# Designing a nanobody against a Vibrionaceae putative transcriptional regulator

The target is a putative transcriptional regulator from Vibrionaceae: MDFLKIAVLNNSGNVGKSMICERLLKPRIPNSEIIKIETINADGSNDEKISAKDTAEVRTRIDTSDICIIDVGASNIETFINSLSKMNDTVDDIDVFIIPTTPKPKQLTDTVNTLSSLKLLGVELDKIKIIMNMYDTDFSIEKQFSLLFSENSLNKLNLNNHDNQLTIPMTELFDLAAEAGLDYKEIVSDERDYKALIRATKDKDERAELSIKRTIKSLFIGFDNELDVCFEKLSKACGWSFDR

The starting nanobody, numbered sequentially like the target, is: QVQLVESGGGLVQAGGSLRLACIASGRNVSRLDMAWFRQAPGKEREFVAAIFWEDDYTYYGESVKGRFTISRDNAKNTVYLQMNRLKPEDTAVYFCAADDPDVGFGLDYKDWDFWGQGTQVTVSS

Modelled complex:
Amino acid sequence: MDFLKIAVLNNSGNVGKSMICERLLKPRIPNSEIIKIETINADGSNDEKISAKDTAEVRTRIDTSDICIIDVGASNIETFINSLSKMNDTVDDIDVFIIPTTPKPKQLTDTVNTLSSLKLLGVELDKIKIIMNMYDTDFSIEKQFSLLFSENSLNKLNLNNHDNQLTIPMTELFDLAAEAGLDYKEIVSDERDYKALIRATKDKDERAELSIKRTIKSLFIGFDNELDVCFEKLSKACGWSFDR
Amino acid sequence: QVQLVESGGGLVQAGGSLRLACIASGRNVSRLDMAWFRQAPGKEREFVAAIFWEDDYTYYGESVKGRFTISRDNAKNTVYLQMNRLKPEDTAVYFCAADDPDVGFGLDYKDWDFWGQGTQVTVSS
């Protein structure tokens, strides 16, 4: 694929939007770049409206990229949507709108509101993909995301078919790394055999830290495999060809 | 275990108001997702309103939005449903429900684990 424009957005924060952009999409879409939509006023206010000048700058950054992942901050969703409403051809240029969500009630409700905003823009439902993120593997998807399955406007997405369910499980990886004061990226790129290092280390405090690093690396490998599964489903649903 | 007991139902004229109460025992309402459902004769239980453990987020069914208010009094371990501008279509048995917030949630009555006995609300024209 030579050209692809993906927008990732939700009215709620904390839905895993940055993780999806940086860990699901960017590594698996060749030659892609992430474009972050942020607005900061000089007086420190969080004005969510994009000015005509800011709109033109956003469009220029998108137009100068062949393959881009547009990361729209939650505080900028209304401004971004309003800008798109003024530029109908820019809406048509975006190939896929991804709405990440979680089982939390407010985030699920904001997912429905985000969908409504996209429909008002005239975005066709086949361009909209919902990623059900942070699900608990011990419970059914249908229970955890029940609001989405009961929403009439989502019936055309056919979420009852498991092949249409884009899911990412909850992981302890990031919290464990943060609590330990460790950078998981350094750990997963470390080529050393942590099991062998633990066996070679006598100091119990050093062994405990190595054990945490080993756990983080194992959790990342498992999580990345789940991201592969989610991406394969997403690619099939969108008609993408990256696995050649 | 949690037990839920509703009260405050009765007969009211259209346009009137009622306040339902749901008193919980065995667990704190502050640590549960709480909801009201209703069942008109011959119909399935219908979601009315919920107040969720996280941030006291509230959600309302379309038919009651703007007229009904759900609230929680942690000191009394009680959840309330204030019903204003009542219509004959609001006539139903009203049920209090609770669910554990740890396992996700849904708005279908089948997604809720704990139930009260119900209280009748009748709205006359």

Every structure and binding outcome here is a computational prediction, not a measurement.

## Step 1

The binder's Phe52 (CDR2) and Phe105 (CDR3) both rest against target Pro105, and Phe105 also meets Leu108. Asp99 (CDR3) has no lasting target contact. Do F52N, D99S and F105W together leave predicted binding unchanged?

No, predicted binding goes down, and the starting design stays. The variant has no reliable placement on the target. Changing both rings around Pro105 may spoil a nonpolar fit, but the mutations cannot be judged separately.

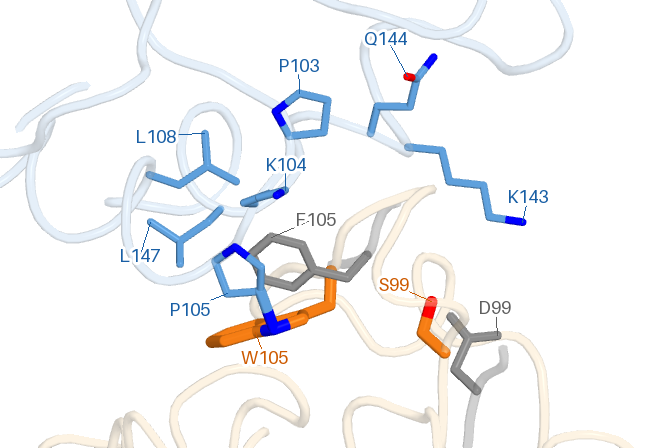
F105W and D99S near target Pro105, Leu108 and Lys143, with old side chains gray, new ones orange and target residues blue. In every panel, a dashed line is a polar contact in that particular model; some don't hold up in repeat predictions, and the text doesn't count them.

## Step 2

Binder Tyr59 (CDR2) lies against target Thr109. Where does Y59F belong: stronger binder, weaker binder or no change?

It is a weaker binder in the prediction, with no dependable docked position, and is dropped. Only a hydroxyl is removed, so that group seems to matter, although the starting contacts show no hydrogen bond to explain why.

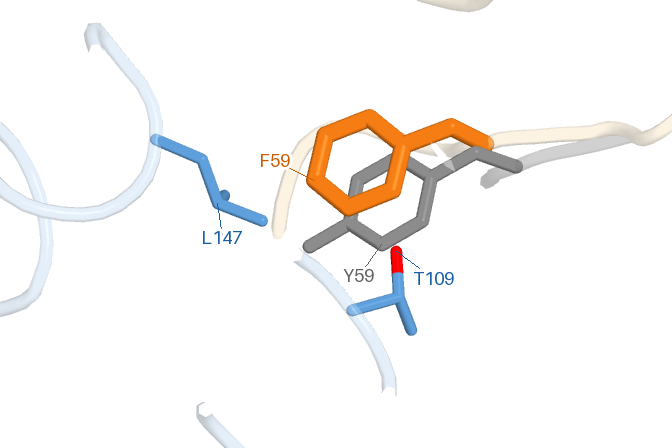
Y59F with target Thr109 and Leu147.

## Step 3

In the binder, Tyr59 meets target Thr109, Gly104 grazes Gln144, Phe105 covers Pro105 and Leu108, and Asp108 has no regular partner. Is the combination of Y59W, G104Y, F105Y and D108N enhancing, neutral or detrimental for affinity?

It is predicted to be detrimental and is discarded. No convincing complex emerges. Replacing glycine with tyrosine could crowd or stiffen CDR3, though the other mutations may contribute.

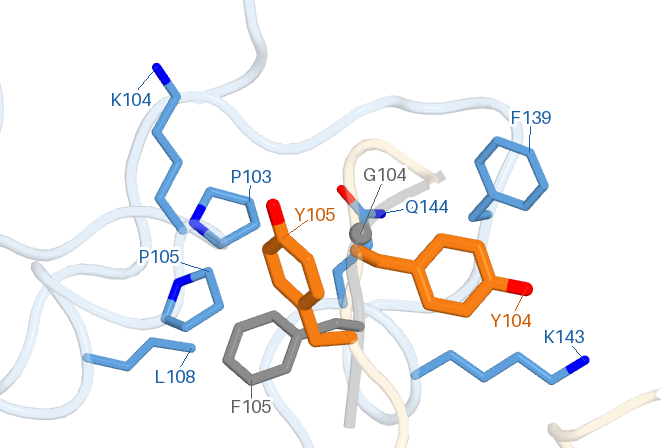
F105Y and G104Y near target Pro105, Leu108 and Gln144.

## Step 4

Binder Tyr57 (CDR2) presses against target Pro105, Lys106 and Thr109, hydrogen-bonding to the last. Tyr59 also meets Thr109, while Gly106 and Asp111 respectively brush and hydrogen-bond to target Ser146. Do Y57S, Y59R, G106A and D111S make the association less stable?

Yes, the modelled association is less stable, so the starting design remains. The variant's position is uncertain. Losing both tyrosine rings plausibly strips away much of CDR2's packing surface, but neither loss is isolated.

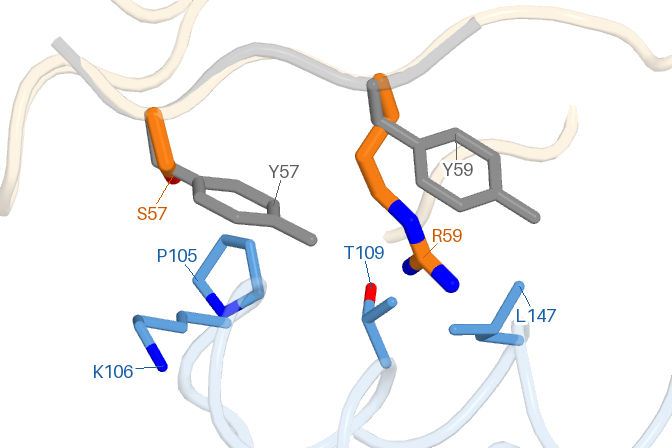
Y57S and Y59R laid onto the earlier design's pose, beside target Pro105, Lys106, Thr109 and Leu147.

## Step 5

Binder Phe52 touches target Pro105, Asp102 (CDR3) has no steady partner, and Asp111 hydrogen-bonds to Ser146. How should a variant with F52H, D102R and D111Y rank against the best design so far?

It ranks far above in predicted binding, and all three mutations are carried forward. His52 keeps the Pro105 contact. Arg102 forms a salt bridge with target Asp136 and leans on Phe139, while Tyr111 lies along Lys143 with a hydrogen bond involving backbone.

Elsewhere, binder Asp99 pairs with Lys143, Val103 reaches Gln144, and Gly104 bonds backbone to backbone with target Pro103. Binder Tyr59 leaves Thr109, and Phe105 leaves Leu108. Trading short acidic side chains for larger ones probably lets CDR3 engage more surface, though the credit belongs to the group.

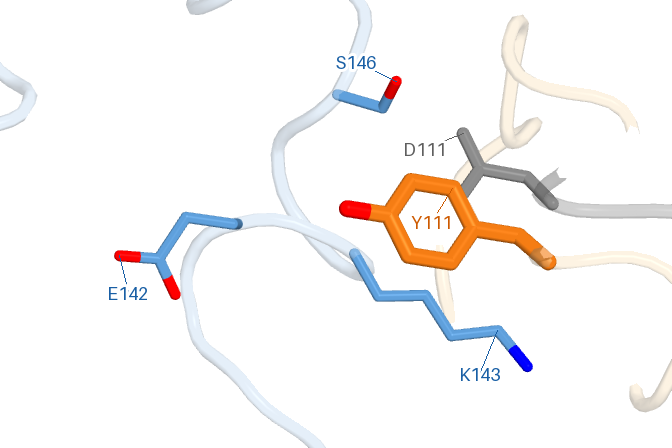
D111Y with target Glu142, Lys143 and Ser146.

## Step 6

Binder Tyr59 now touches target Leu147, and Val103 sits against Phe139, Lys143 and Gln144. Leu107 meets Leu147 and makes a backbone hydrogen bond with Ser146, while Tyr111 holds Lys143. With Y59W, V103P, L107V and Y111R, would you expect a stronger or weaker binder?

Weaker, by prediction, so the step 5 design stays. The binder shifts: Trp59 moves to target Pro105, and the new proline touches target Pro103, Phe139 and Gln144. Val107 and Arg111 find no steady partners, and binder Asp99 and Gly104 lose their bonds to Lys143 and Gln144. These losses apparently outweigh new packing by binder Phe105 on Leu108 and Leu147.

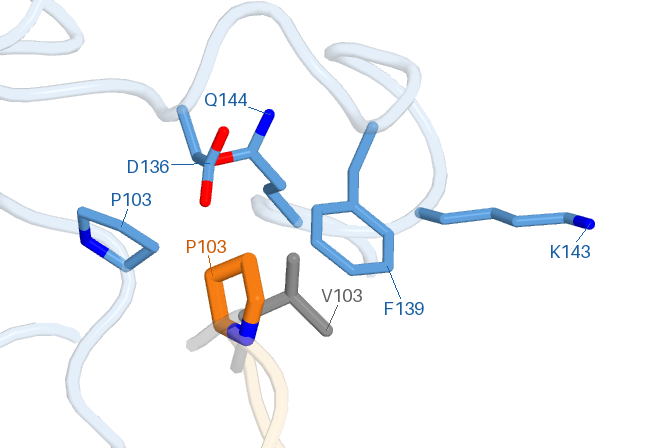
V103P near target Pro103, Phe139, Lys143 and Gln144.

## Step 7

Binder Val29 (CDR1) has no regular target contact. Val103 meets target Phe139, Lys143 and Gln144, and Leu107 engages Ser146 and Leu147. Do V29A, V103F and L107K leave predicted binding unchanged?

No, predicted binding falls sharply, and the variant is set aside. It has no trustworthy pose, so contacts cannot show which mutation is responsible.

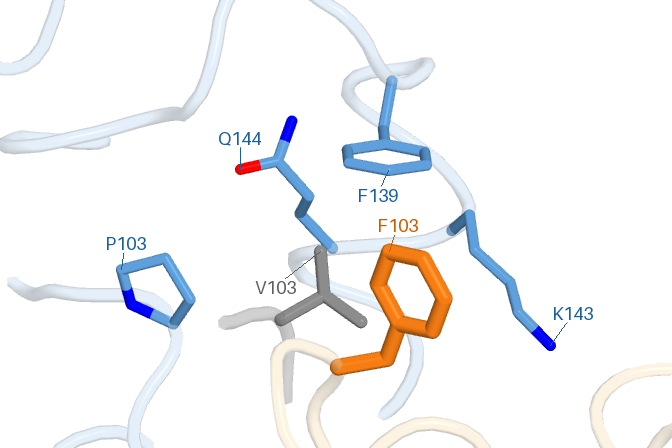
V103F with target Pro103, Phe139, Lys143 and Gln144.

## Step 8

Binder Val103 and Leu107 start from those same contacts. Trp53 (CDR2) has no steady partner, and Asp113 (CDR3) only skims target Lys143. Do W53V, V103F, L107K and D113E give a stronger binder, a weaker binder or no change?

They give a stronger predicted binder, and all four are kept. Phe103 covers target Phe139, Lys143 and Gln144. Lys107 lies against Ser150 and Glu151, forming a backbone hydrogen bond with the former and a salt bridge with the latter. Val53 and Glu113 make no lasting contacts.

Binder Tyr59 regains Thr109, and Gly104 and Gly106 hydrogen-bond through their backbones to Ser146. Gly104's bond to target Pro103 disappears, as do the bonds from Asp99 and Tyr111 to Lys143. Aromatic packing and charge pairing plausibly help, yet V103F and L107K also appear in step 7, so their effect seems to depend on the accompanying mutations.

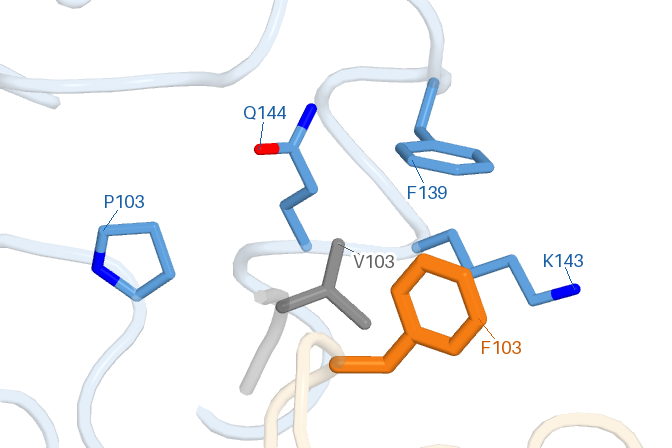
V103F beside target Phe139, Lys143, Gln144 and Pro103.

## Step 9

Binder Val29 still has no steady target contact. Is V29A alone enhancing, neutral or detrimental?

It is about neutral for predicted affinity and is not adopted. Ala29 likewise stays clear of the target. This argues against blaming V29A alone for step 7, although the surrounding sequence differs.

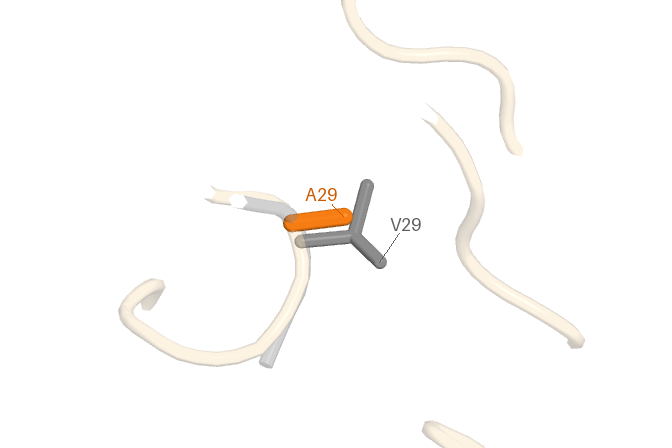
V29A, with no target residue close enough to be drawn.

## Step 10

Binder Phe103 rests on target Phe139, Lys143 and Gln144. Does F103L make the association less stable?

Yes, it is predicted to be far less stable, and Phe103 stays. The variant cannot be placed with confidence. Leucine is also hydrophobic, so this site may favor the flat ring's shape over nonpolar character alone.

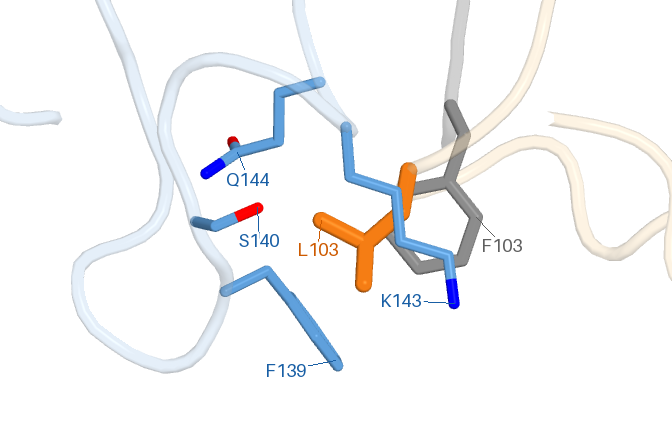
F103L laid onto the earlier design's pose, near target Phe139, Lys143 and Gln144.

## Step 11

Binder Phe103 again begins against target Phe139, Lys143 and Gln144. Where should F103A rank relative to the best design so far?

It ranks below in predicted binding and is rejected. Ala103 still touches Phe139 and Lys143, and binder Asp99 and Tyr111 return to Lys143. However, Gly104 loses its bonds to Gln144 and Ser146, and Tyr59 leaves Thr109. The ring may help position the neighboring backbone. Alanine costs less than leucine, so size alone does not explain the preference.

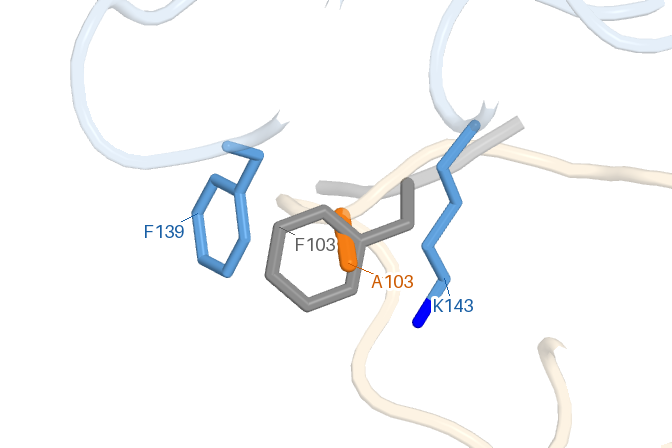
F103A with target Phe139 and Lys143, the old binder laid onto the new pose.

## Step 12

Binder Asp99 has had no steady target partner since step 8. Would you call the D99N variant a stronger or weaker binder?

Stronger, according to the prediction, and it becomes the best design so far. Asn99 has no steady partner either, so contacts do not explain the gain. Removing an unpaired charge might help CDR3 settle.

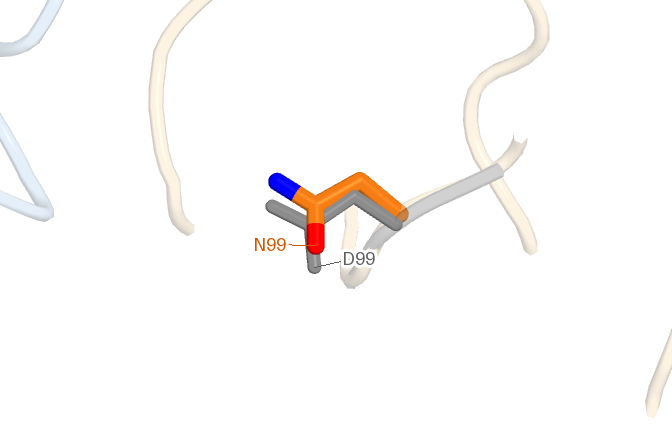
D99N, with no target residue near enough to be shown.

## Step 13

Binder His52 touches target Pro105, and Tyr57 covers Pro105, Lys106 and Thr109, hydrogen-bonding to Thr109. Phe103 meets Phe139 and Lys143, while Lys107 holds Ser150 and Glu151. Do H52F, Y57F, F103I and K107A leave predicted binding unchanged?

No, predicted binding drops steeply, and the step 12 design stays. Phe52 and Phe57 preserve the packing, but the Thr109 hydrogen bond is gone. Ile103 touches only Lys143, and Ala107 merely grazes Leu147 and Ser150, with no salt bridge. Binder Lys110 and Tyr111 also lose their bonds to target Glu142, and Tyr59 leaves Leu147. New contacts from binder Glu54 and Phe105 apparently cannot offset these combined losses.

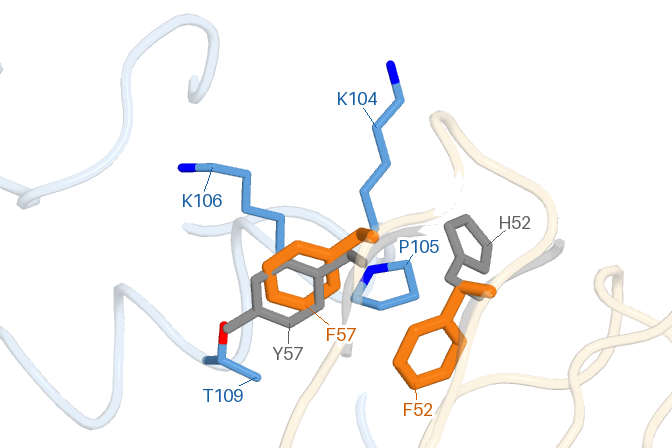
Y57F and H52F with target Lys104, Pro105, Lys106 and Thr109.

## Step 14

Binder Tyr57 and Phe103 begin as in step 13, while Tyr111 lies against target Glu142 and Ser146 and hydrogen-bonds to Glu142. Do Y57F, F103M and Y111K give a stronger binder, a weaker binder or no change?

They give a much weaker predicted binder and are not kept. Phe57 again packs without the hydrogen bond, Met103 retains Phe139 and Lys143, and Lys111 scarcely reaches Glu142 despite its complementary charge. Binder Phe105 gains a backbone bond to Ser146, but Gly106 and Lys107 lose theirs to Ser146 and Ser150, and Tyr59 leaves Thr109. Lost hydrogen bonds and ring packing probably both contribute.

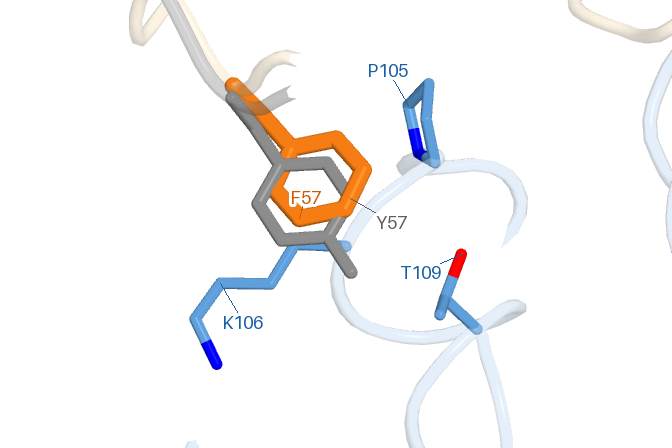
Y57F with target Pro105, Lys106 and Thr109.

## What the predictions favor

The best design overall comes from step 12 and carries F52H, W53V, D99N, D102R, V103F, L107K, D111Y and D113E. It has a confidently modelled interface and is predicted to bind far better than the starting design.

Its sequence is: QVQLVESGGGLVQAGGSLRLACIASGRNVSRLDMAWFRQAPGKEREFVAAIHVEDDYTYYGESVKGRFTISRDNAKNTVYLQMNRLKPEDTAVYFCAANDPRFGFGKDYKYWEFWGQGTQVTVSS

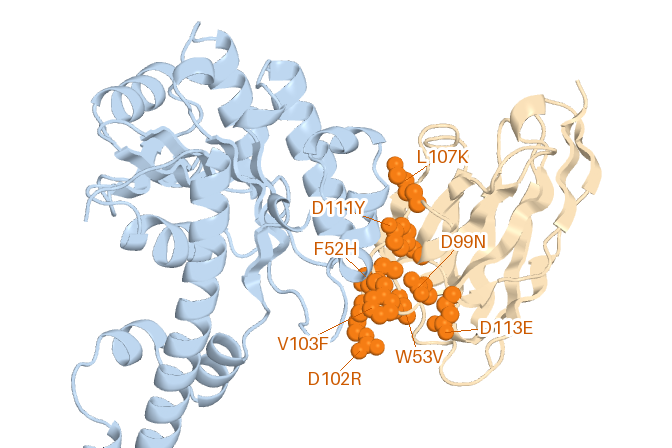
The final complex, with the target pale blue, the binder pale orange and side chains that differ from the start as orange spheres.

Around target Pro105, Lys106 and Thr109, the predictions favor rings: binder His52, Tyr57, Tyr59 and Phe105. Both tyrosines are worth keeping. Tyr57 supplies a hydrogen bond, and removing Tyr59's hydroxyl alone weakens the starting design's predicted binding.

Against target Phe139 and Lys143, they favor phenylalanine at binder position 103, with Arg102 beside it. Binder Gly104 and Gly106 offer backbone bonds to Gln144 and Ser146. The target's acidic residues suit binder Lys107 at Glu151, and Lys110 and Tyr111 at Glu142, though these preferences are not tested singly. Away from direct contact, position 99 favors asparagine over aspartate.

The predictions argue against leucine or alanine at binder position 103. More tentatively, they disfavor enlarging the CDR3 glycines, shortening Lys107, or replacing Tyr111 with a basic side chain.